The target is a DUF493 domain-containing protein from the Bacteroidota/Chlorobiota group.

Target sequence: MNNIKSFKNTLDQEYNFPCEYSFKFIVKNDFKEDVISLLPKAKKNIKISKKGKYVSITLSSIMKNADEIVYIYDEAAKINSIISL

Starting nanobody, numbered sequentially along the chain: EVQLLESGGGEVQPGGSLRLSCAASGFIFVRNSMSWYRQAPGKQREWVSTINPFLRTYYAESVKGRFTISRDNAKNTLYLQMSSLRAEDTAVYYCAKILDDVEEEVEDVSGFYYWGQGTLVTVKP

In silico complex, binder last:
Amino acid sequence: MNNIKSFKNTLDQEYNFPCEYSFKFIVKNDFKEDVISLLPKAKKNIKISKKGKYVSITLSSIMKNADEIVYIYDEAAKINSIISL
Amino acid sequence: EVQLLESGGGEVQPGGSLRLSCAASGFIFVRNSMSWYRQAPGKQREWVSTINPFLRTYYAESVKGRFTISRDNAKNTLYLQMSSLRAEDTAVYYCAKILDDVEEEVEDVSGFYYWGQGTLVTVKP
């Protein structure tokens, strides 16, 4: 069994799919809409810092499996900003 | 209670290498992205690297190709392998996990994270 398959099996045991998964991102405010567009129908919680430069964005949606979650992270990585969960 | 404990800092010559560790507890490590930040004297904390639960890695341009982030989910430990160190890498290095909930209005980006106490890396001139 290769390391990637074993890792996914461990995460599948940790999550009972389908389930709600919350993505948490911190990005510069200018990239807020790019992040939101990753999951347009997700429940959103957005917090902006007092200085207004950064936003914390939580996107919550039902995910069918780990592959869907990985896809969202891979798409988020294309946004010109720091990605953190 | 979330706890993050960094170790592995020290003094090193330019071109040298160090490996930092962060022991994590108080949350489900395997479910969480983990990050390294650093703060040089008189400067703002800056992002260095992130690894997500699916082992995708991301790096600041200033460290790309020199630093490698990794994790050991069985040991709840985050690592940063630093190579080809330069004077500008001198900083306190922090392990970081994003807050689950932000109840208070935060002043700056640092308020979005749980932080360790940091480990000092000094690259001699």
């Amino acid at each position: 069994m290769n390391n990637i398959k074993s890792f996914k099996n461990t995460l599948d045991q940790e999550y009972n799919f389908p389930c709600e998964y919350s993505f948490k991102f911190i990005v510069k405010n200018d990239f807020k809409e790019d992040v939101i567009s990753l999951l347009p129908k997700a429940k959103k919680n957005i917090k902006i810092s007092k200085k207004g430069k950064y936003v914390s964005i939580t996107l919550s949606s039902i995910m069918k499996n780990a592959d869907e979650i990985v896809y969202i992270y891979d798409e988020a990585a294309k946004i010109n900003s720091i990605i953190s969960l | 209670e979330v706890q993050l404990l960094e170790s592995g800092g020290g003094e090193v010559q330019p071109g040298g290498s160090l490996r930092l560790s962060c022991a994590a507890s108080g949350f489900i490590f395997v479910r969480n992205s983990m990050s390294w930040y650093r703060q040089a004297p008189g400067k703002q904390r800056e992002w260095v690297s992130t690894i997500n639960p699916f082992l995708r890695t991301y790096y600041a341009e200033s460290v790309k190709g020199r630093f490698t982030i990794s994790r050991d989910n069985a040991k709840n430990t985050l690592y940063l392998q630093m190579s080809s160190l330069r004077a500008e890498d001198t900083a306190v290095y922090y392990c970081a996990k994003i807050l689950d909930d932000v109840e208070e209005e935060v002043e700056d980006v640092s308020g979005f994270y749980y932080w360790g106490q940091g480990t000092l890396v000094t690259v001699k001139p």

All structures and binding outcomes here are computational estimates, and none has been measured.

## Candidate 1: I98->H

In the binder's CDR3, I98 rests against target K24 and I26. Replacing it with histidine is predicted to diminish binding. The candidate has no reliable pose to inspect, but a polar ring may be a poor partner for I26 and the hydrocarbon stem of K24. The starting design remains the reference, the best design so far and the one each candidate is built on.

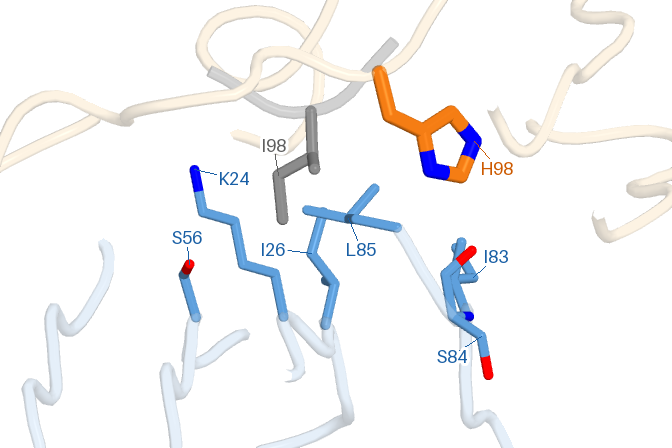
I98->H near target K24, I26 and S84, with the old side chain gray, the new one orange and target residues blue. Throughout, dashed lines are the polar contacts of just the one model drawn; the description keeps to bonds found in a majority of the models.

## Candidate 2: F54->N

The ring of F54, in CDR2, sits among target F7, L11, I69, V70 and Y73. With asparagine there, predicted binding diminishes. The new contacts are uncertain, though a small polar amide probably cannot cover this hydrophobic patch.

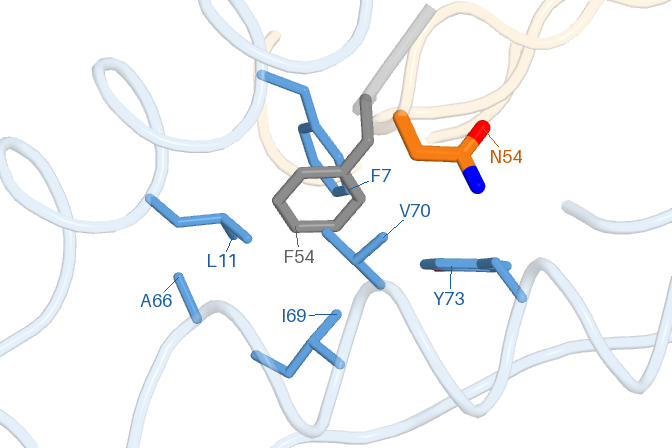
F54->N beside target F7, L11, V70 and Y73.

## Candidate 3: S33->H

This replacement enlarges a CDR1 serine that touches L85, the last residue of the target sequence. It is predicted to diminish binding, and no dependable structure emerges. One plausible reason is that histidine needs more room than the site offers.

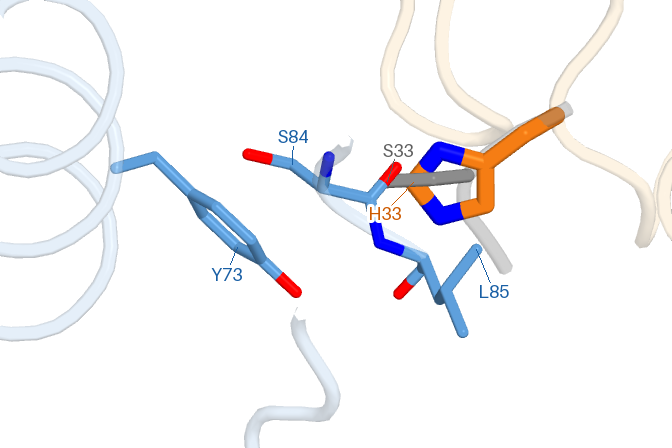
S33->H with target Y73, S84 and L85.

## Candidate 4: V106->L

V106 in CDR3 lies against target S49 and shares a backbone hydrogen bond with target K50. Leucine is expected to diminish binding, so the reference is unchanged. The pose is unresolved, but valine branches close to the backbone and may better support the extended shape that such bonding favors.

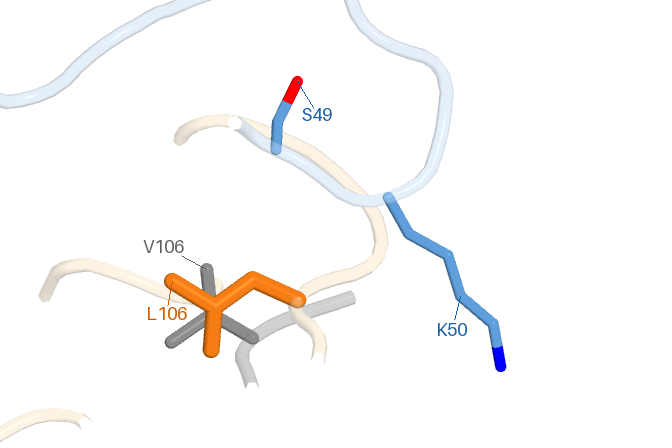
V106->L next to target S49 and K50.

## Candidate 5: Y58->K

Here lysine replaces a CDR2 tyrosine that leans on target A77. The change is predicted to boost binding greatly, and this candidate becomes the reference.

K58 hydrogen bonds to the target backbone at I79, N80 and I82, and it lies along target I82 and L85. Binder N52 also gains contact with L85. The flexible lysine seems to reach a loop that tyrosine misses, offering an amine to backbone carbonyls and a hydrocarbon stem to nonpolar side chains.

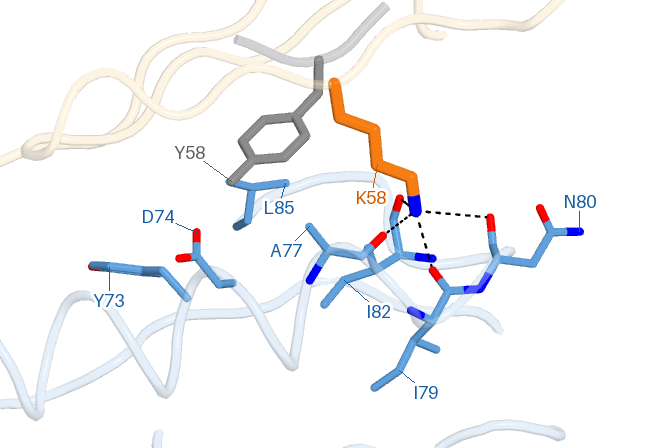
Y58->K among target A77, I79, N80, I82 and L85.

## Candidate 6: E104->R + E107->D

Both CDR3 glutamates form salt bridges, E104 with target K47 and E107 with target K50. E107 also makes a backbone hydrogen bond with target K51. Together, the replacements are predicted to diminish binding sharply, and neither is kept.

No trustworthy pose is available. Arginine could repel K47, and the shorter aspartate could struggle to reach K50, but their effects cannot be separated.

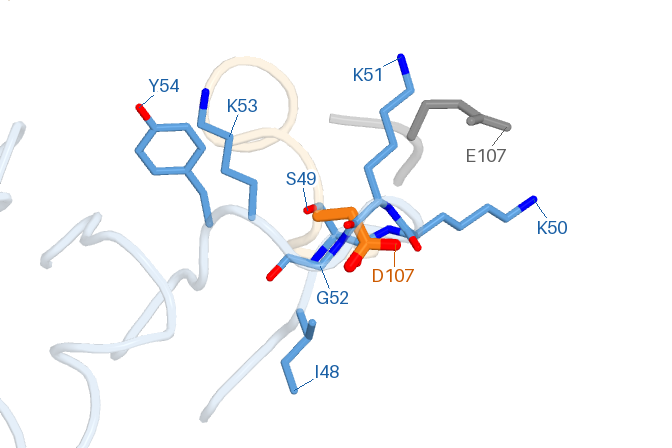
E107->D near target S49, K50 and K51, with the candidate laid onto the earlier design's pose.

## Candidate 7: F54->I + K58->L

In the reference, binder F54 touches target F7, L11, A66, I69, V70 and Y73, while binder K58 bonds to the target backbone at I79, N80 and I82. Replacing both is predicted to boost binding, making this the new reference.

I54 keeps target F7, V70 and Y73, and L58 meets target I82, I83 and L85. In CDR3, E104 and V106 gain backbone hydrogen bonds to target I48. Aliphatic side chains appear to suit both nonpolar patches, even without lysine's hydrogen bonds, although neither replacement can take the credit alone.

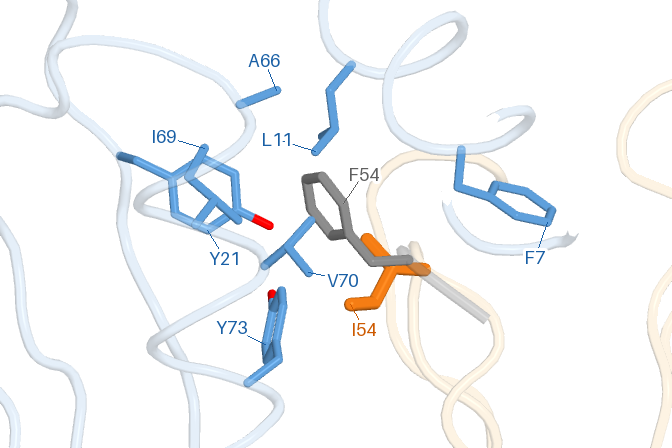
F54->I with target F7, L11, V70 and Y73.

## Candidate 8: L58->Y + Y113->L

Binder L58 contacts target I82, I83 and L85, and Y113 in CDR3 contacts target I26. Predicted binding diminishes with this pair, which is set aside.

L113 still reaches I26, while Y58 touches target A77 and L85 but no longer I82 or I83. The salt bridge from binder R31 to target E14 also disappears. A poor fit for tyrosine at 58 would agree with candidate 5, though L113 may contribute too.

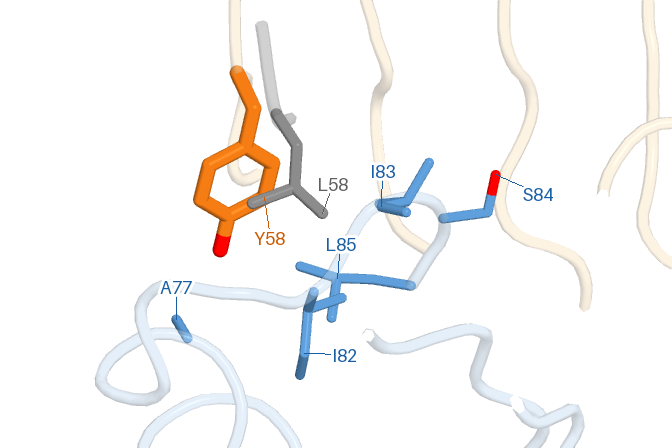
L58->Y beside target A77, I82, I83 and L85.

## Candidate 9: E105->V

E105 in CDR3 lies against target I48 and K50. A valine here is predicted to diminish binding substantially. It retains only K50, and neighboring binder E104 loses its backbone bond to I48. Glutamate's length, or its negative charge near the target's lysines, may help hold this stretch in place.

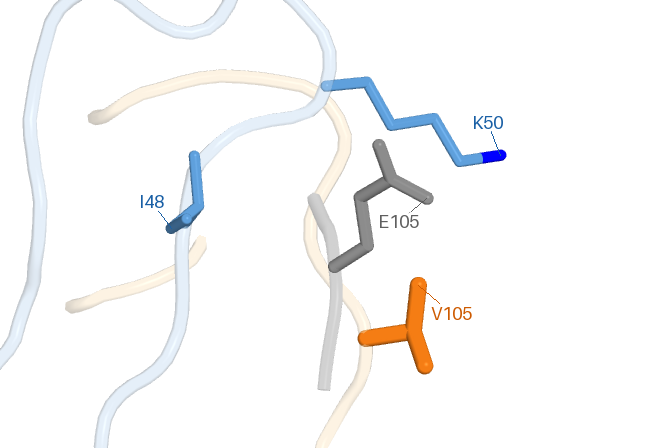
E105->V with target I48 and K50.

## Candidate 10: E105->F

The same glutamate, beside target I48 and K50, now becomes phenylalanine. Computed binding again diminishes steeply, so E105 stays.

F105 touches target I48, S49, Y54, V55 and S56 and forms a backbone bond with K50. Meanwhile, binder W47, T50 and L58 lose contacts with target I83, S84 and I82, respectively. Extra local contact may come at a cost elsewhere, and both replacements at 105 remove a potentially useful charge.

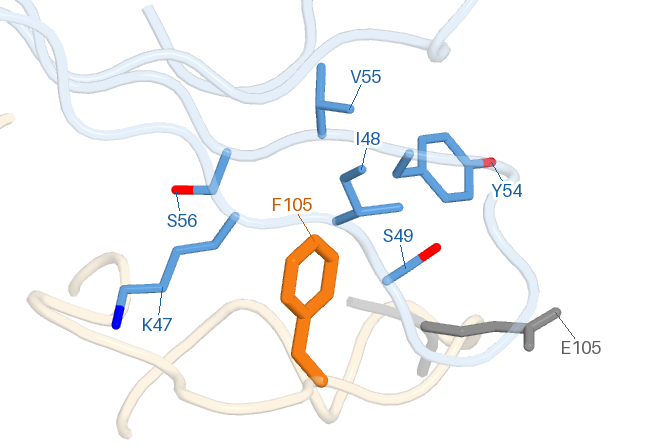
E105->F near target I48, S49 and Y54, with the old binder laid onto the new pose.

## Candidate 11: L55->D + V102->D

L55 in CDR2 touches target N3 and F7. V102 in CDR3 rests on target K47 and bonds to it through the binder's backbone. The two aspartates are predicted to diminish binding and are not carried forward.

D55 hydrogen bonds to N3 but leaves F7, and D102 only grazes target N45 and K47. Either loss could matter, and placing an acid near a lysine evidently does not guarantee a salt bridge.

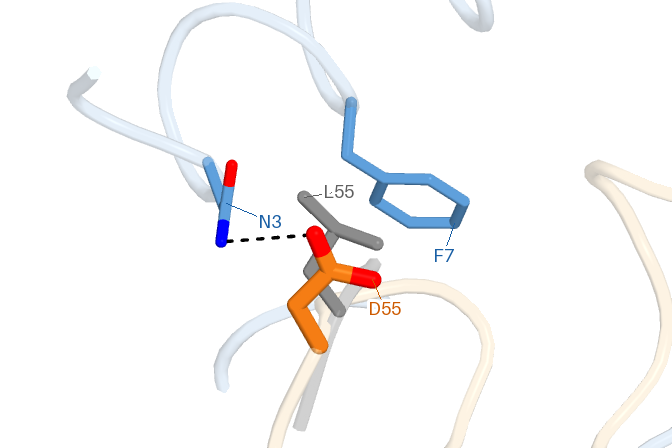
L55->D alongside target N3 and F7.

## Candidate 12: I98->L

Binder I98, still against target K24 and I26, is swapped for its isomer. Predicted binding is essentially unchanged, and the reference keeps isoleucine. Leucine touches the same residues. Taken with the histidine result, this suggests that aliphatic character matters more here than exact branching.

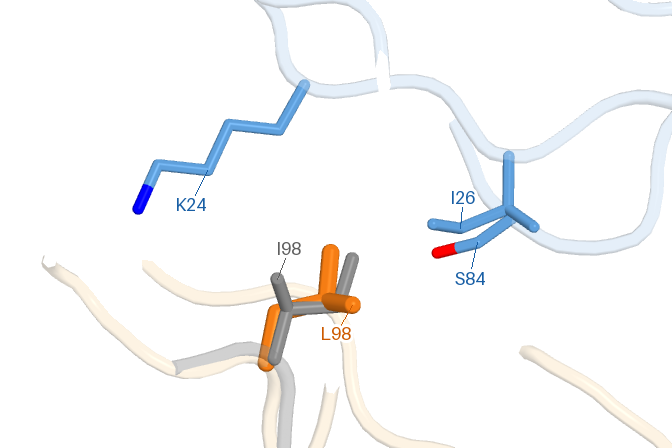
I98->L with target K24, I26 and S84.

## Candidate 13: R31->L

R31 in CDR1 forms a salt bridge with target E14, hydrogen bonds to its backbone and touches target Y15. Leucine is predicted to boost binding and joins the reference.

L31 settles against F7, T10 and L11 on the target helix. Binder I28, V30 and P53 gain contacts with target E14, F7 and Y73, respectively, though some contacts elsewhere are lost. Covering the helix's nonpolar face is probably worth more than a salt bridge that competes with water.

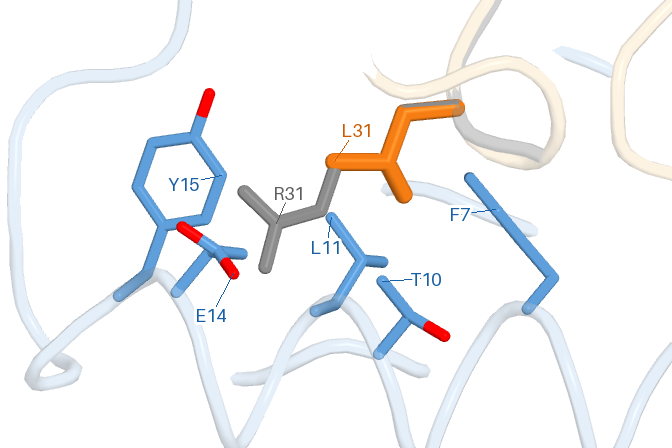
R31->L near target F7, T10, L11 and E14, with the old binder laid onto the new pose.

## Candidate 14: Y113->F

This replacement removes the hydroxyl from binder Y113, which sits against target I26 and S84. Expected binding holds steady, and tyrosine stays in the reference. F113 preserves both contacts, so the ring likely does most of the work.

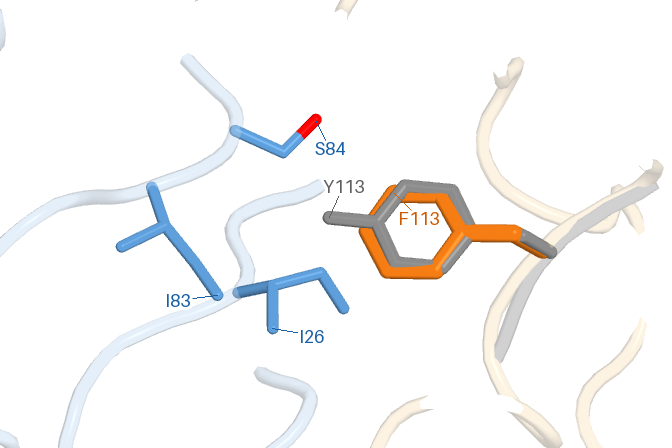
Y113->F beside target I26, I83 and S84.

## Candidate 15: L55->G

Binder L55 now touches only target N3, and glycine removes its side chain altogether. The result is a predicted boost in binding and a new reference.

G55 hardly meets N3, but binder framework residues engage: R71 contacts target N3, and N73 hydrogen bonds to target S6. Binder T50 also regains target S84. Glycine may give the loop room or flexibility, which neither leucine nor aspartate offers, to bring the framework toward the helix.

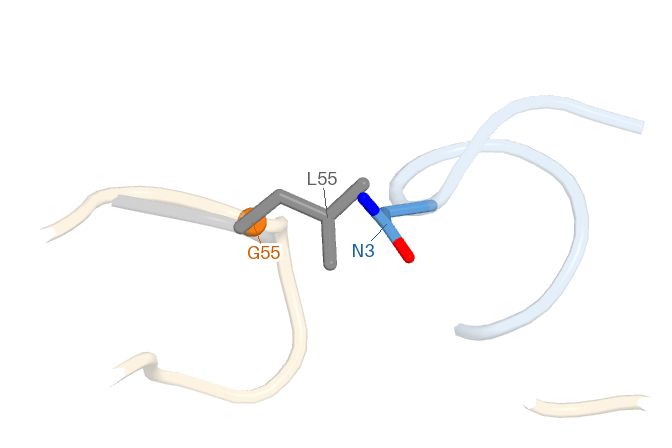
L55->G next to target N3.

## Candidate 16: V30->L

V30 in CDR1 touches target F7 and T10. Lengthening it to leucine is predicted to diminish binding. L30 keeps both partners, but binder R71 loses target N3, and binder N73 loses its hydrogen bonds to target N3 and S6. The added bulk may hold the helix away from the framework.

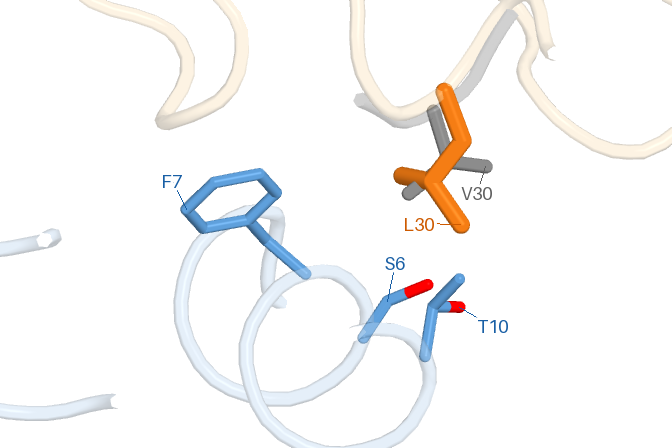
V30->L with target S6, F7 and T10.

## What the predictions favor

The best design is candidate 15, which carries R31->L + F54->I + L55->G + Y58->L and is predicted to bind far better than the start.

Final sequence: EVQLLESGGGEVQPGGSLRLSCAASGFIFVLNSMSWYRQAPGKQREWVSTINPIGRTLYAESVKGRFTISRDNAKNTLYLQMSSLRAEDTAVYYCAKILDDVEEEVEDVSGFYYWGQGTLVTVKP

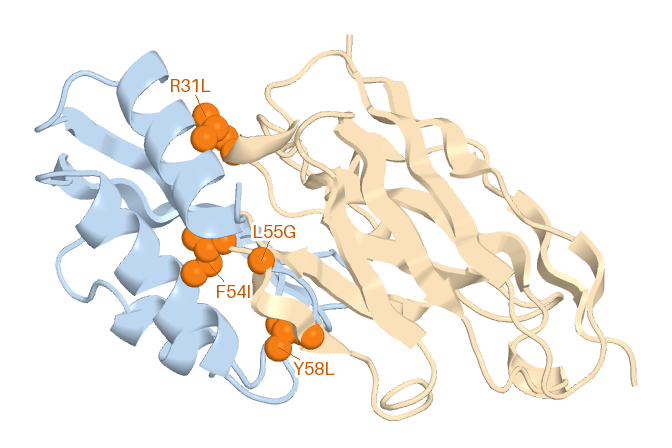
The whole final complex, with the target pale blue, the binder pale orange and side chains that differ from the start as orange spheres.

Against the target's helices, the predictions favor moderately sized hydrophobic side chains. Binder V30, L31 and I54 gather around target F7, with glycine at 55 apparently letting the framework approach. Binder position 58 does best reaching target I82 and L85, as leucine and lysine both do, and a small serine suits position 33.

Along the target's strands, the favored CDR3 has isoleucine or leucine at 98 and an aromatic ring at 113, both against target I26. Binder F112 also covers this surface, though it is never varied. Near target K47 and K50, the preferred designs keep valines at 102 and 106, with their backbone hydrogen bonds, and glutamates at 104, 105 and 107. The evidence for 102, 104 and 107 comes only from paired replacements.

The predictions argue against polar residues at binder positions 54 and 98, extra bulk at 30, 33 and 106, tyrosine at 58, and hydrophobic replacements for E105.